Nanobody edits against the type III secretion chaperone SycN

A phenylalanine on a strand of Pseudoalteromonas SycN marks this site, where the strand's open backbone edge runs beside a hydrophobic patch formed with neighbouring helices. The binder is a 119-residue nanobody. All structures and effects on binding here are computed estimates, and none has been measured.

Target sequence: MTDWLESSLDGFLAKLGLPMQPWQSSPHLSLQFDGDITCEISVLDSQLMVSFLTPIVLSSQTQVLAYLTKMNPIHFQKGQFFRYHWYQNQAIVQLNLAHEEVTEIALEQAFTALLNESQTIKAL

Starting nanobody: QVQLQESGGGLVQAGGSLRLSCAASGIISKFFGLAWYRQTPGKQRERIAIIYPFGSIDYVDSVKGRFTISRDDAKNTMYLQMNSLIPEDTAVYYCNLKRFVDYRLQDFWGRGTQVTVSS

A model of the two together, with the target as the first chain:
Amino acid sequence: MTDWLESSLDGFLAKLGLPMQPWQSSPHLSLQFDGDITCEISVLDSQLMVSFLTPIVLSSQTQVLAYLTKMNPIHFQKGQFFRYHWYQNQAIVQLNLAHEEVTEIALEQAFTALLNESQTIKAL
Amino acid sequence: QVQLQESGGGLVQAGGSLRLSCAASGIISKFFGLAWYRQTPGKQRERIAIIYPFGSIDYVDSVKGRFTISRDDAKNTMYLQMNSLIPEDTAVYYCNLKRFVDYRLQDFWGRGTQVTVSS
């Protein structure tokens, strides 16, 4: 189980051009994108959590906060249960996967869905 | 580091087609994103097409249905097929590869190729 989880995570990271992660000693990974967007991957006790943090800029703050308020705390769309919230000036969108359900394909789907949703928020 | 070389630009009549190529010195299958941008004088560089990881592709509305981005990983080359060209497509076109360096996404740019569409 743990070996499969780590193998799936490292296979997914390899497709992004990233090195293997020492998940047991460092169960958190942060990826920095352009526009101050961050992707965080955390291995928790029973779940894998994948989060995108998108900055809320002043020029779009009203539109973004209205959107997040509508979607908070959980919204089902495009086959995914997205968790929505915000903290300070960042919109936060998350997907959680049970450890037993983690595969490279599930990770690819979760990442793609979160990336698309982050781009939707940025465009508001 | 990564070096990019565009080709295929030039002068074309309205309604015509061009195929731009971008050859990379590195393995593009390891890149996070592959994109084309364009720039007209006095304006900011605009992303017009991108291939995201795992096959997602996005276009700006002004080129959707007319332009097609693609990749050939064996040749370390990406392409932009430009059909039904109009004078408004006249610009310098830049290829762009996005790659993680120390967990931070970095952009790598070509020198650009001029596309001129005459009426």
């Amino acid at each position: 189980m743990t070996d499969w989880l780590e193998s799936s995570l490292d296979g997914f990271l390899a497709k992004l051009g990233l090195p293997m992660q020492p998940w047991q000693s460092s169960p958190h990974l942060s990826l920095q994108f352009d526009g101050d967007i961050t992707c965080e991957i955390s291995v928790l006790d029973s779940q894998l959590m994948v989060s995108f943090l998108t900055p809320i800029v002043l020029s779009s703050q009203t539109q973004v906060l209205a959107y997040l308020t509508k979607m908070n705390p959980i919204h089902f769309q495009k086959g995914q249960f997205f968790r929505y919230h915000w903290y300070q000036n960042q919109a936060i969108v998350q997907l959680n996967l049970a450890h037993e359900e983690v595969t490279e394909i599930a990770l690819e789907q979760a990442f793609t869905a979160l990336l698309n949703e982050s781009q939707t928020i940025k465009a508001l | 580091q990564v070096q990019l070389q565009e080709s295929g630009g030039g002068l074309v009549q309205a309604g015509g087609s061009l195929r731009l190529s971008c050859a990379a010195s590195g393995i593009i299958s390891k890149f996070f994103g592959l994109a084309w941008y364009r720039q007209t004088p006095g304006k900011q560089r605009e992303r017009i097409a991108i291939i995201y990881p795992f096959g997602s592709i996005d276009y700006v509305d002004s080129v959707k249905g007319r332009f097609t981005i693609s990749r050939d990983d064996a040749k370390n080359t990406m392409y932009l097929q430009m059909n039904s060209l109009i004078p408004e497509d006249t610009a310098v076109y830049y290829c762009n590869l996005k790659r993680f360096v120390d967990y931070r996404l970095q952009d790598f740019w070509g020198r650009g190729t001029q596309v001129t569409v005459s009426s």

Numbering runs sequentially along each chain, not by an antibody scheme. At the start, the binder's CDR1 meets target Phe33 and nearby helices, CDR2 rests on those helices, and CDR3 pairs with the backbone of target Gln32. Each trial edits the template, meaning the best design so far.

Trial 1. The binder with F32Y/F100H/Y103L/L105I is predicted to underperform the template by a wide margin. No reliable pose emerges. In the template, binder Phe32 and Phe100 both lie against target Phe33, so added polarity there may be costly, but the edits cannot be separated.

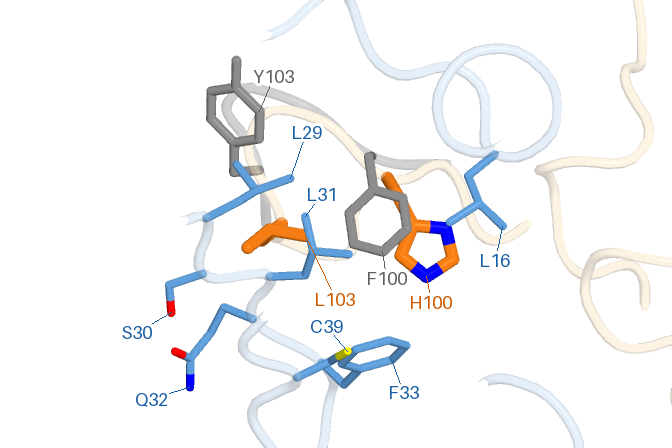
Y103L and F100H laid onto the template pose, with old side chains gray, new ones orange, and target residues including Leu29, Leu31 and Phe33 blue. Here and below, any dashes link polar atoms that lie close in one sampled model; the text follows the consensus of the predictions, so the two can differ.

Trial 2. F54N/R104M/L105N/D107Y, compared with the template, is predicted to reduce affinity sharply. The binder cannot be placed with confidence. Polar asparagines replace binder Phe54, which sits by target Phe12, Leu16 and Phe111, and binder Leu105, which covers target Phe33. Lost hydrophobic packing is a plausible cause.

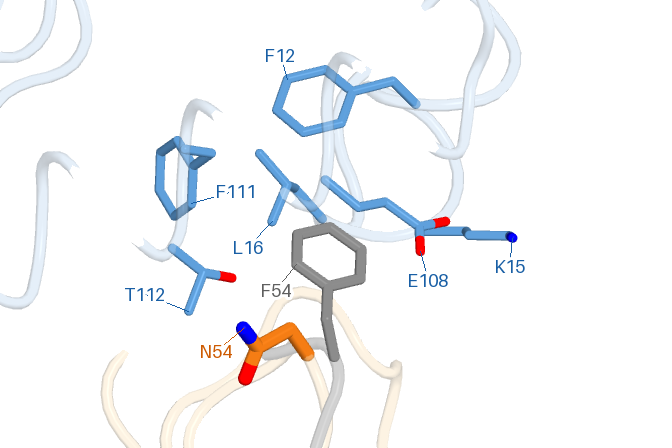
F54N laid onto the template pose, near target Phe12, Leu16 and Phe111.

Trial 3. Here's what F32W/Y103W does to this binder: it keeps predicted affinity about the same. Binder Trp32 gives up target Phe111, which binder Pro53 picks up. Binder Trp103 keeps target Leu18, Pro19 and Leu29 but loses Leu31, and the CDR3 backbone bonds to target Gln32 disappear. The larger rings may offset these losses. The template stays.

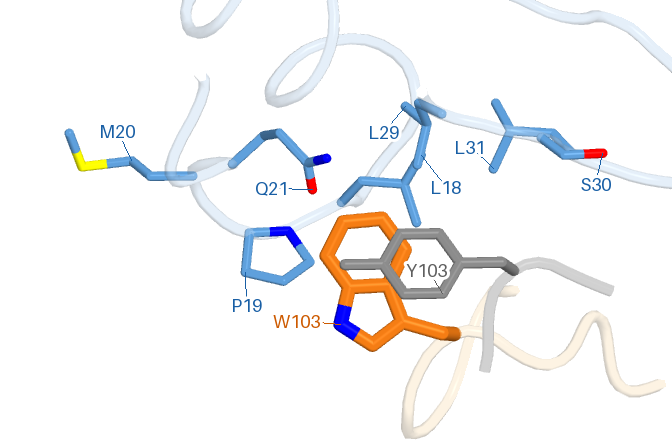
Y103W beside target Leu18, Pro19, Leu29 and Leu31.

Trial 4. The binder with K30R/Y103S/R104Y/L105F falls far below the template in modelled affinity. Its placement is uncertain. Serine probably cannot cover target Leu18, Pro19, Leu29 and Leu31 as binder Tyr103 does, though the other edits may matter as much.

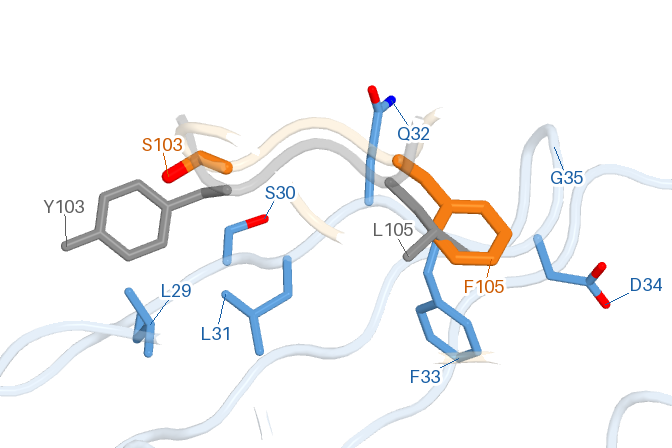
Y103S and L105F near target Leu29, Leu31, Gln32 and Phe33.

Trial 5. F32L, compared with the template, is predicted to reduce affinity. The smaller CDR1 side chain keeps target Leu16 and Phe111 but no longer reaches Phe33. Binder Tyr52 also leaves target Leu115, and binder Pro53 leaves target Leu16, suggesting looser packing in this background.

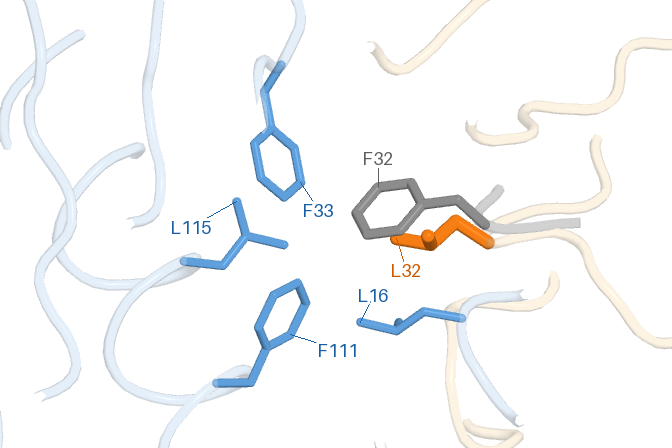
F32L among target Leu16, Phe33, Phe111 and Leu115.

Trial 6. Here's what F100L/D107P does: it lowers predicted affinity. Binder Leu100 retains target Leu18 and Phe33 but misses Leu31, and binder Tyr103 slips off target Pro19. Proline removes the like-charge pairing of binder Asp107 with target Asp34 and makes no lasting contact. Any electrostatic relief seems outweighed by lost packing or a constrained backbone.

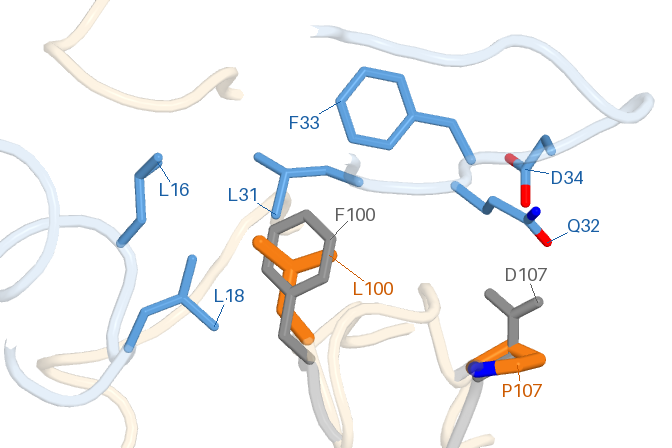
F100L and D107P with target Leu18, Leu31, Phe33 and Asp34.

Trial 7. The binder with P53V is predicted to outbind the template. In CDR2, Pro53 rests on target Leu16, whereas valine only grazes target Lys15 and Leu16. The benefit therefore looks indirect, perhaps from a freer backbone: binder Tyr52 gains a hydrogen bond to target Gln119, and binder Phe100 takes over target Leu16 from binder Phe32. P53V enters the template.

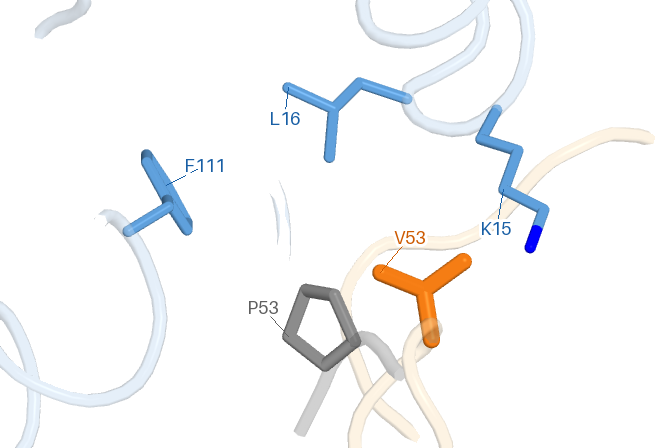
P53V near target Lys15, Leu16 and Phe111.

Trial 8. V53M/F100V, compared with the template, is expected to reduce affinity greatly. Binder Met53 reaches target Phe12, Leu16 and Glu108, but binder Val100 loses the ring's hold on target Leu31 and Phe33. Binder Phe32 also leaves target Phe33, and binder Tyr52 leaves target Leu115 and Gln119. New helix contacts apparently cannot repay these losses.

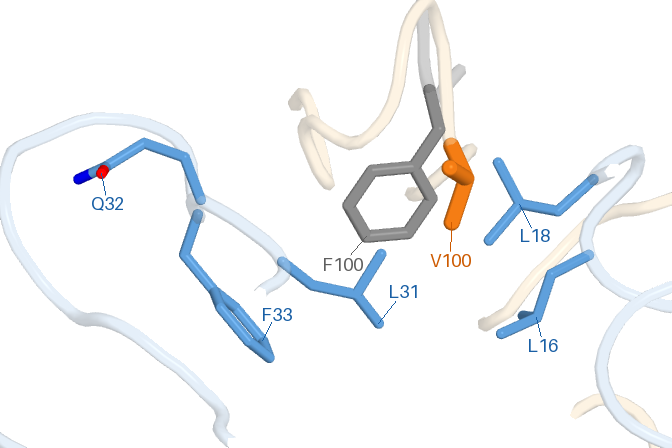
F100V with target Leu16, Leu18, Leu31 and Phe33.

Trial 9. Here's what F54Y/Y103D does: it lowers computed affinity steeply. Binder Phe54 nestles among target Phe12, Lys15, Leu16, Glu108 and Phe111, and of these tyrosine keeps only Glu108. Binder Asp103 preserves the backbone bond to target Gln32 but sheds the side-chain packing. Both edits bring polar groups to largely nonpolar surfaces, and either could be responsible.

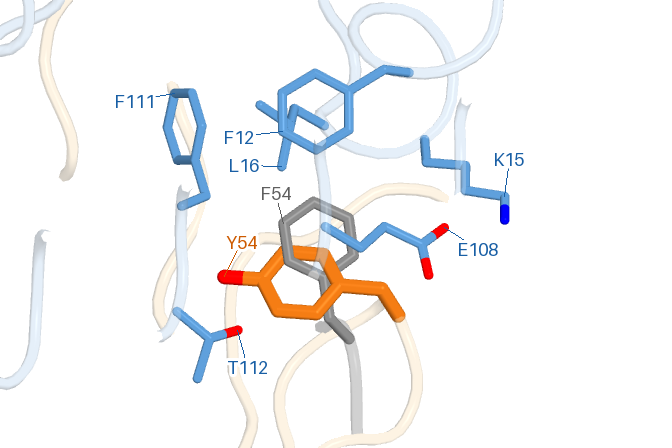
F54Y among target Phe12, Lys15, Leu16, Glu108 and Phe111.

Trial 10. The binder with F32Y/Y52R/S56I/F100Y is predicted to underperform the template. Target Asp34 gains hydrogen bonds from binder Tyr32 and salt bridges from binder Arg52 and Arg47, while binder Ile56 settles on target Thr112 and Leu115. Binder Tyr100 bonds to the backbone of target Gln32, but binder Arg104 and Leu105 lose their links to it. The new polar pairs, which must compete with water, may be worth less than the strand pairing and packing given up.

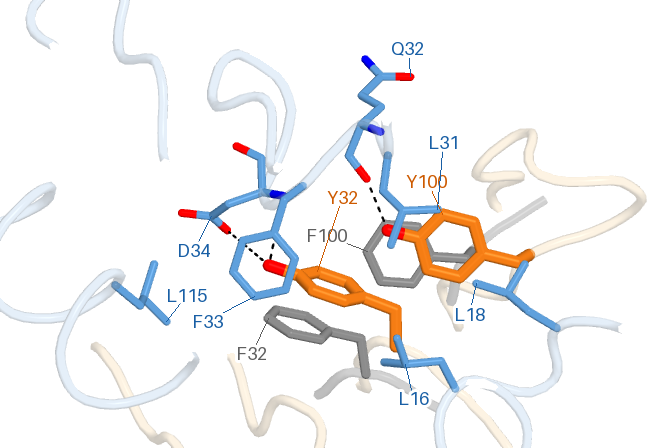
F100Y and F32Y near target Leu31, Gln32, Phe33 and Asp34.

Trial 11. K30G/R104Q, compared with the template, is predicted to enhance affinity. Binder Lys30 leans on target Gly17, while glycine only brushes target Ala14 through Gly17. Binder Gln104 lies against target Gln32 as arginine does, and binder Val53 closes on target Lys15. Removing positive charge near that lysine might help, but the contacts do not settle the cause. Both edits carry forward.

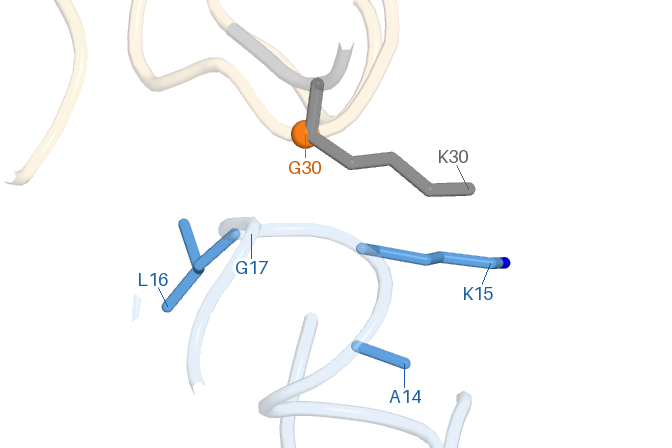
K30G alongside target Ala14, Lys15, Leu16 and Gly17.

Trial 12. Here's what L105W does: it lowers predicted affinity substantially. Binder Trp105 keeps the backbone bond to target Gln32 and the packing on target Phe33, and extends to target Asp34. Its neighbour Gln104 loses target Gln32. The bulky ring may crowd the strand, though these modest changes hardly explain so large a drop.

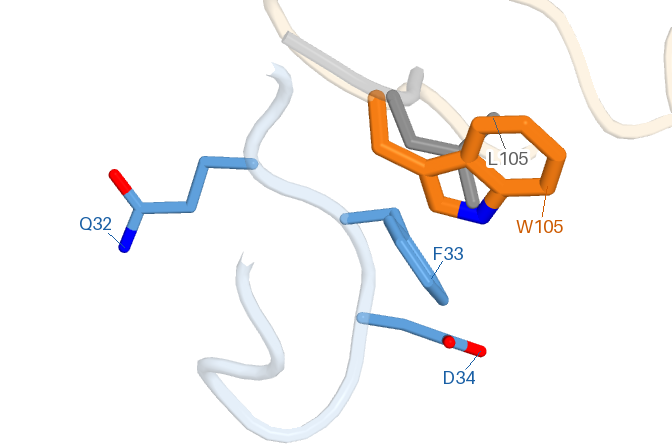
L105W beside target Gln32, Phe33 and Asp34.

Trial 13. The binder with F54H is expected to underperform the template severely. It adopts a different pose, with binder His54 against target Gln32 instead of the helical pocket around target Phe12, Leu16 and Phe111. This lone edit suggests that the phenyl ring anchors CDR2 in a way the smaller, more polar imidazole cannot.

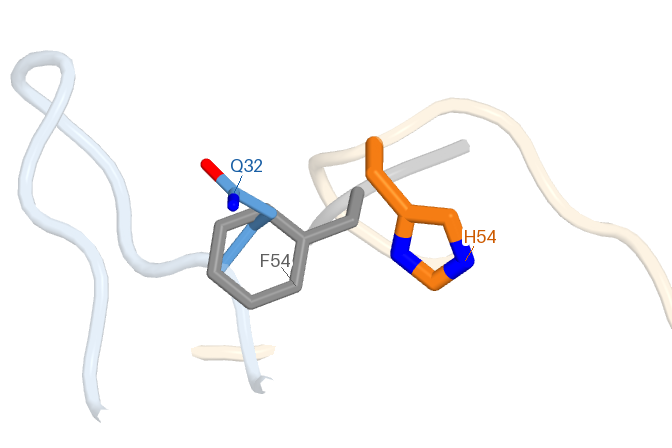
F54H near target Gln32, with the old binder laid onto the new pose.

Trial 14. G30D/L105F, compared with the template, is predicted to reduce affinity sharply. There is no dependable pose to inspect. The result fits a dislike of rings at binder position 105, beside target Phe33, but aspartate could also disturb CDR1 where glycine skims target Ala14 through Gly17.

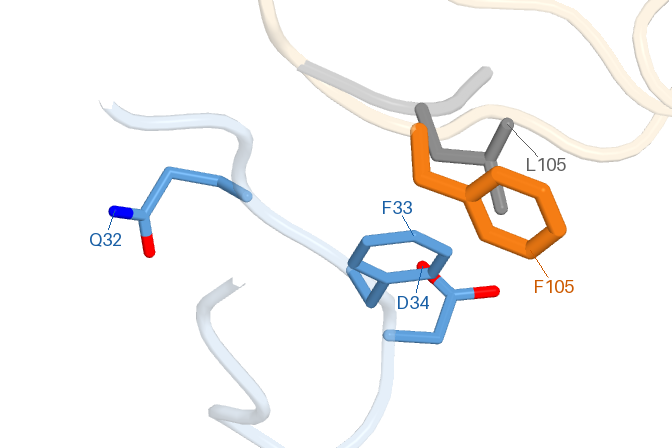
L105F beside target Gln32, Phe33 and Asp34.

Trial 15. Here's what F32L/D58Q/R99M/Q104R does: it raises predicted affinity. Binder Asp58 has no stable partner, whereas Gln58 hydrogen-bonds to target Asn116 and Gln119. Binder Leu32 loses target Leu115 but holds target Phe111 and, unlike in trial 5, Phe33. Binder position 99 still makes no steady contact, and the restored Arg104 stays on target Gln32. The new amide bonds are a plausible source of the gain, though no edit is isolated. All four enter the template.

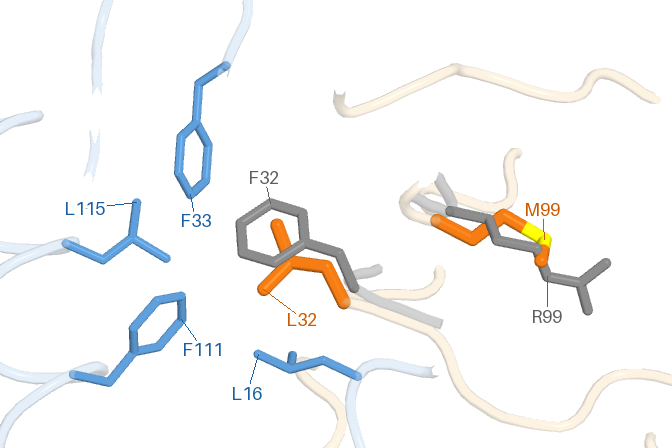
F32L and R99M with target Leu16, Phe33, Phe111 and Leu115.

Trial 16. The binder with Y103R roughly matches the template in predicted affinity. Arginine loses target Leu18 and Pro19 but keeps the packing on target Leu29 and Leu31, the hydrogen bond to target Gln21 and the backbone bond to target Gln32. Its long stem and polar tip seem to stand in for tyrosine. The template keeps Tyr103.

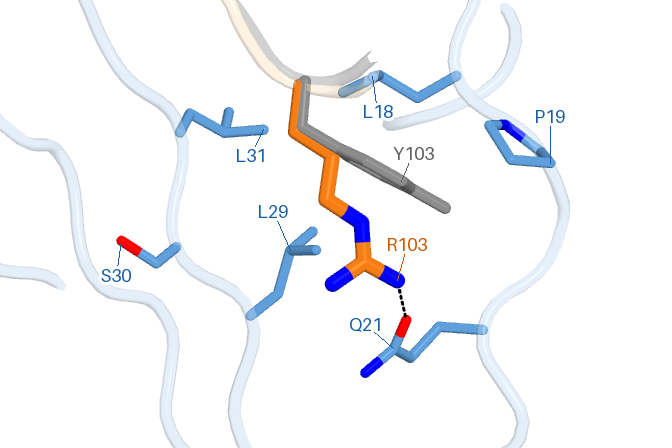
Y103R near target Leu18, Pro19, Gln21, Leu29 and Leu31.

The best design comes from trial 15. It carries K30G/F32L/P53V/D58Q/R99M and is predicted to bind far better than the starting nanobody.

Final sequence: QVQLQESGGGLVQAGGSLRLSCAASGIISGFLGLAWYRQTPGKQRERIAIIYVFGSIQYVDSVKGRFTISRDDAKNTMYLQMNSLIPEDTAVYYCNLKMFVDYRLQDFWGRGTQVTVSS

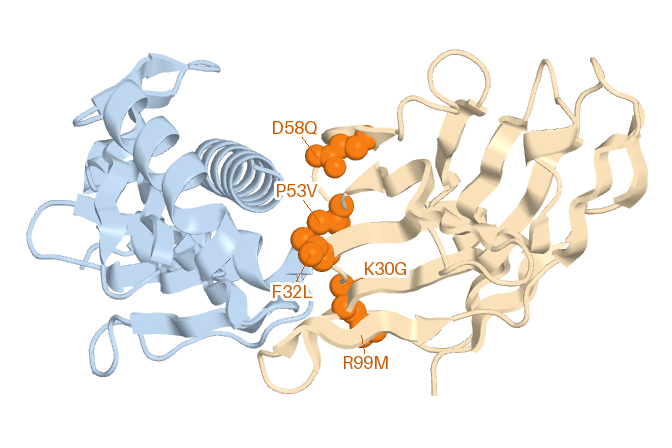
The final complex, with the target pale blue, the binder pale orange and side chains that differ from the start as orange spheres.

Against this target, the predictions favor hydrophobic anchors with hydrogen bonds around them. Binder Phe54 fills the pocket by target Phe12, Leu16 and Phe111, and binder Phe100 spans target Leu16, Leu18, Leu31 and Phe33. Binder positions 103 and 105 pair with the backbone of target Gln32. Leucine is preferred at 105, while 103 suits a large side chain with nonpolar surface, such as tyrosine or arginine. Binder position 32 does best with a hydrophobic residue that reaches target Phe33.

At the binder's rim, the predictions favor valine over proline at 53, with Tyr52 and Gln58 bonding to target Gln119. Gly30, Gln58 and Met99 are supported only as parts of combined edits. They disfavor polar groups at 54, smaller residues at 100, short side chains at 103 and aromatic rings at 105, as well as trading the strand pairing for bonds to target Asp34.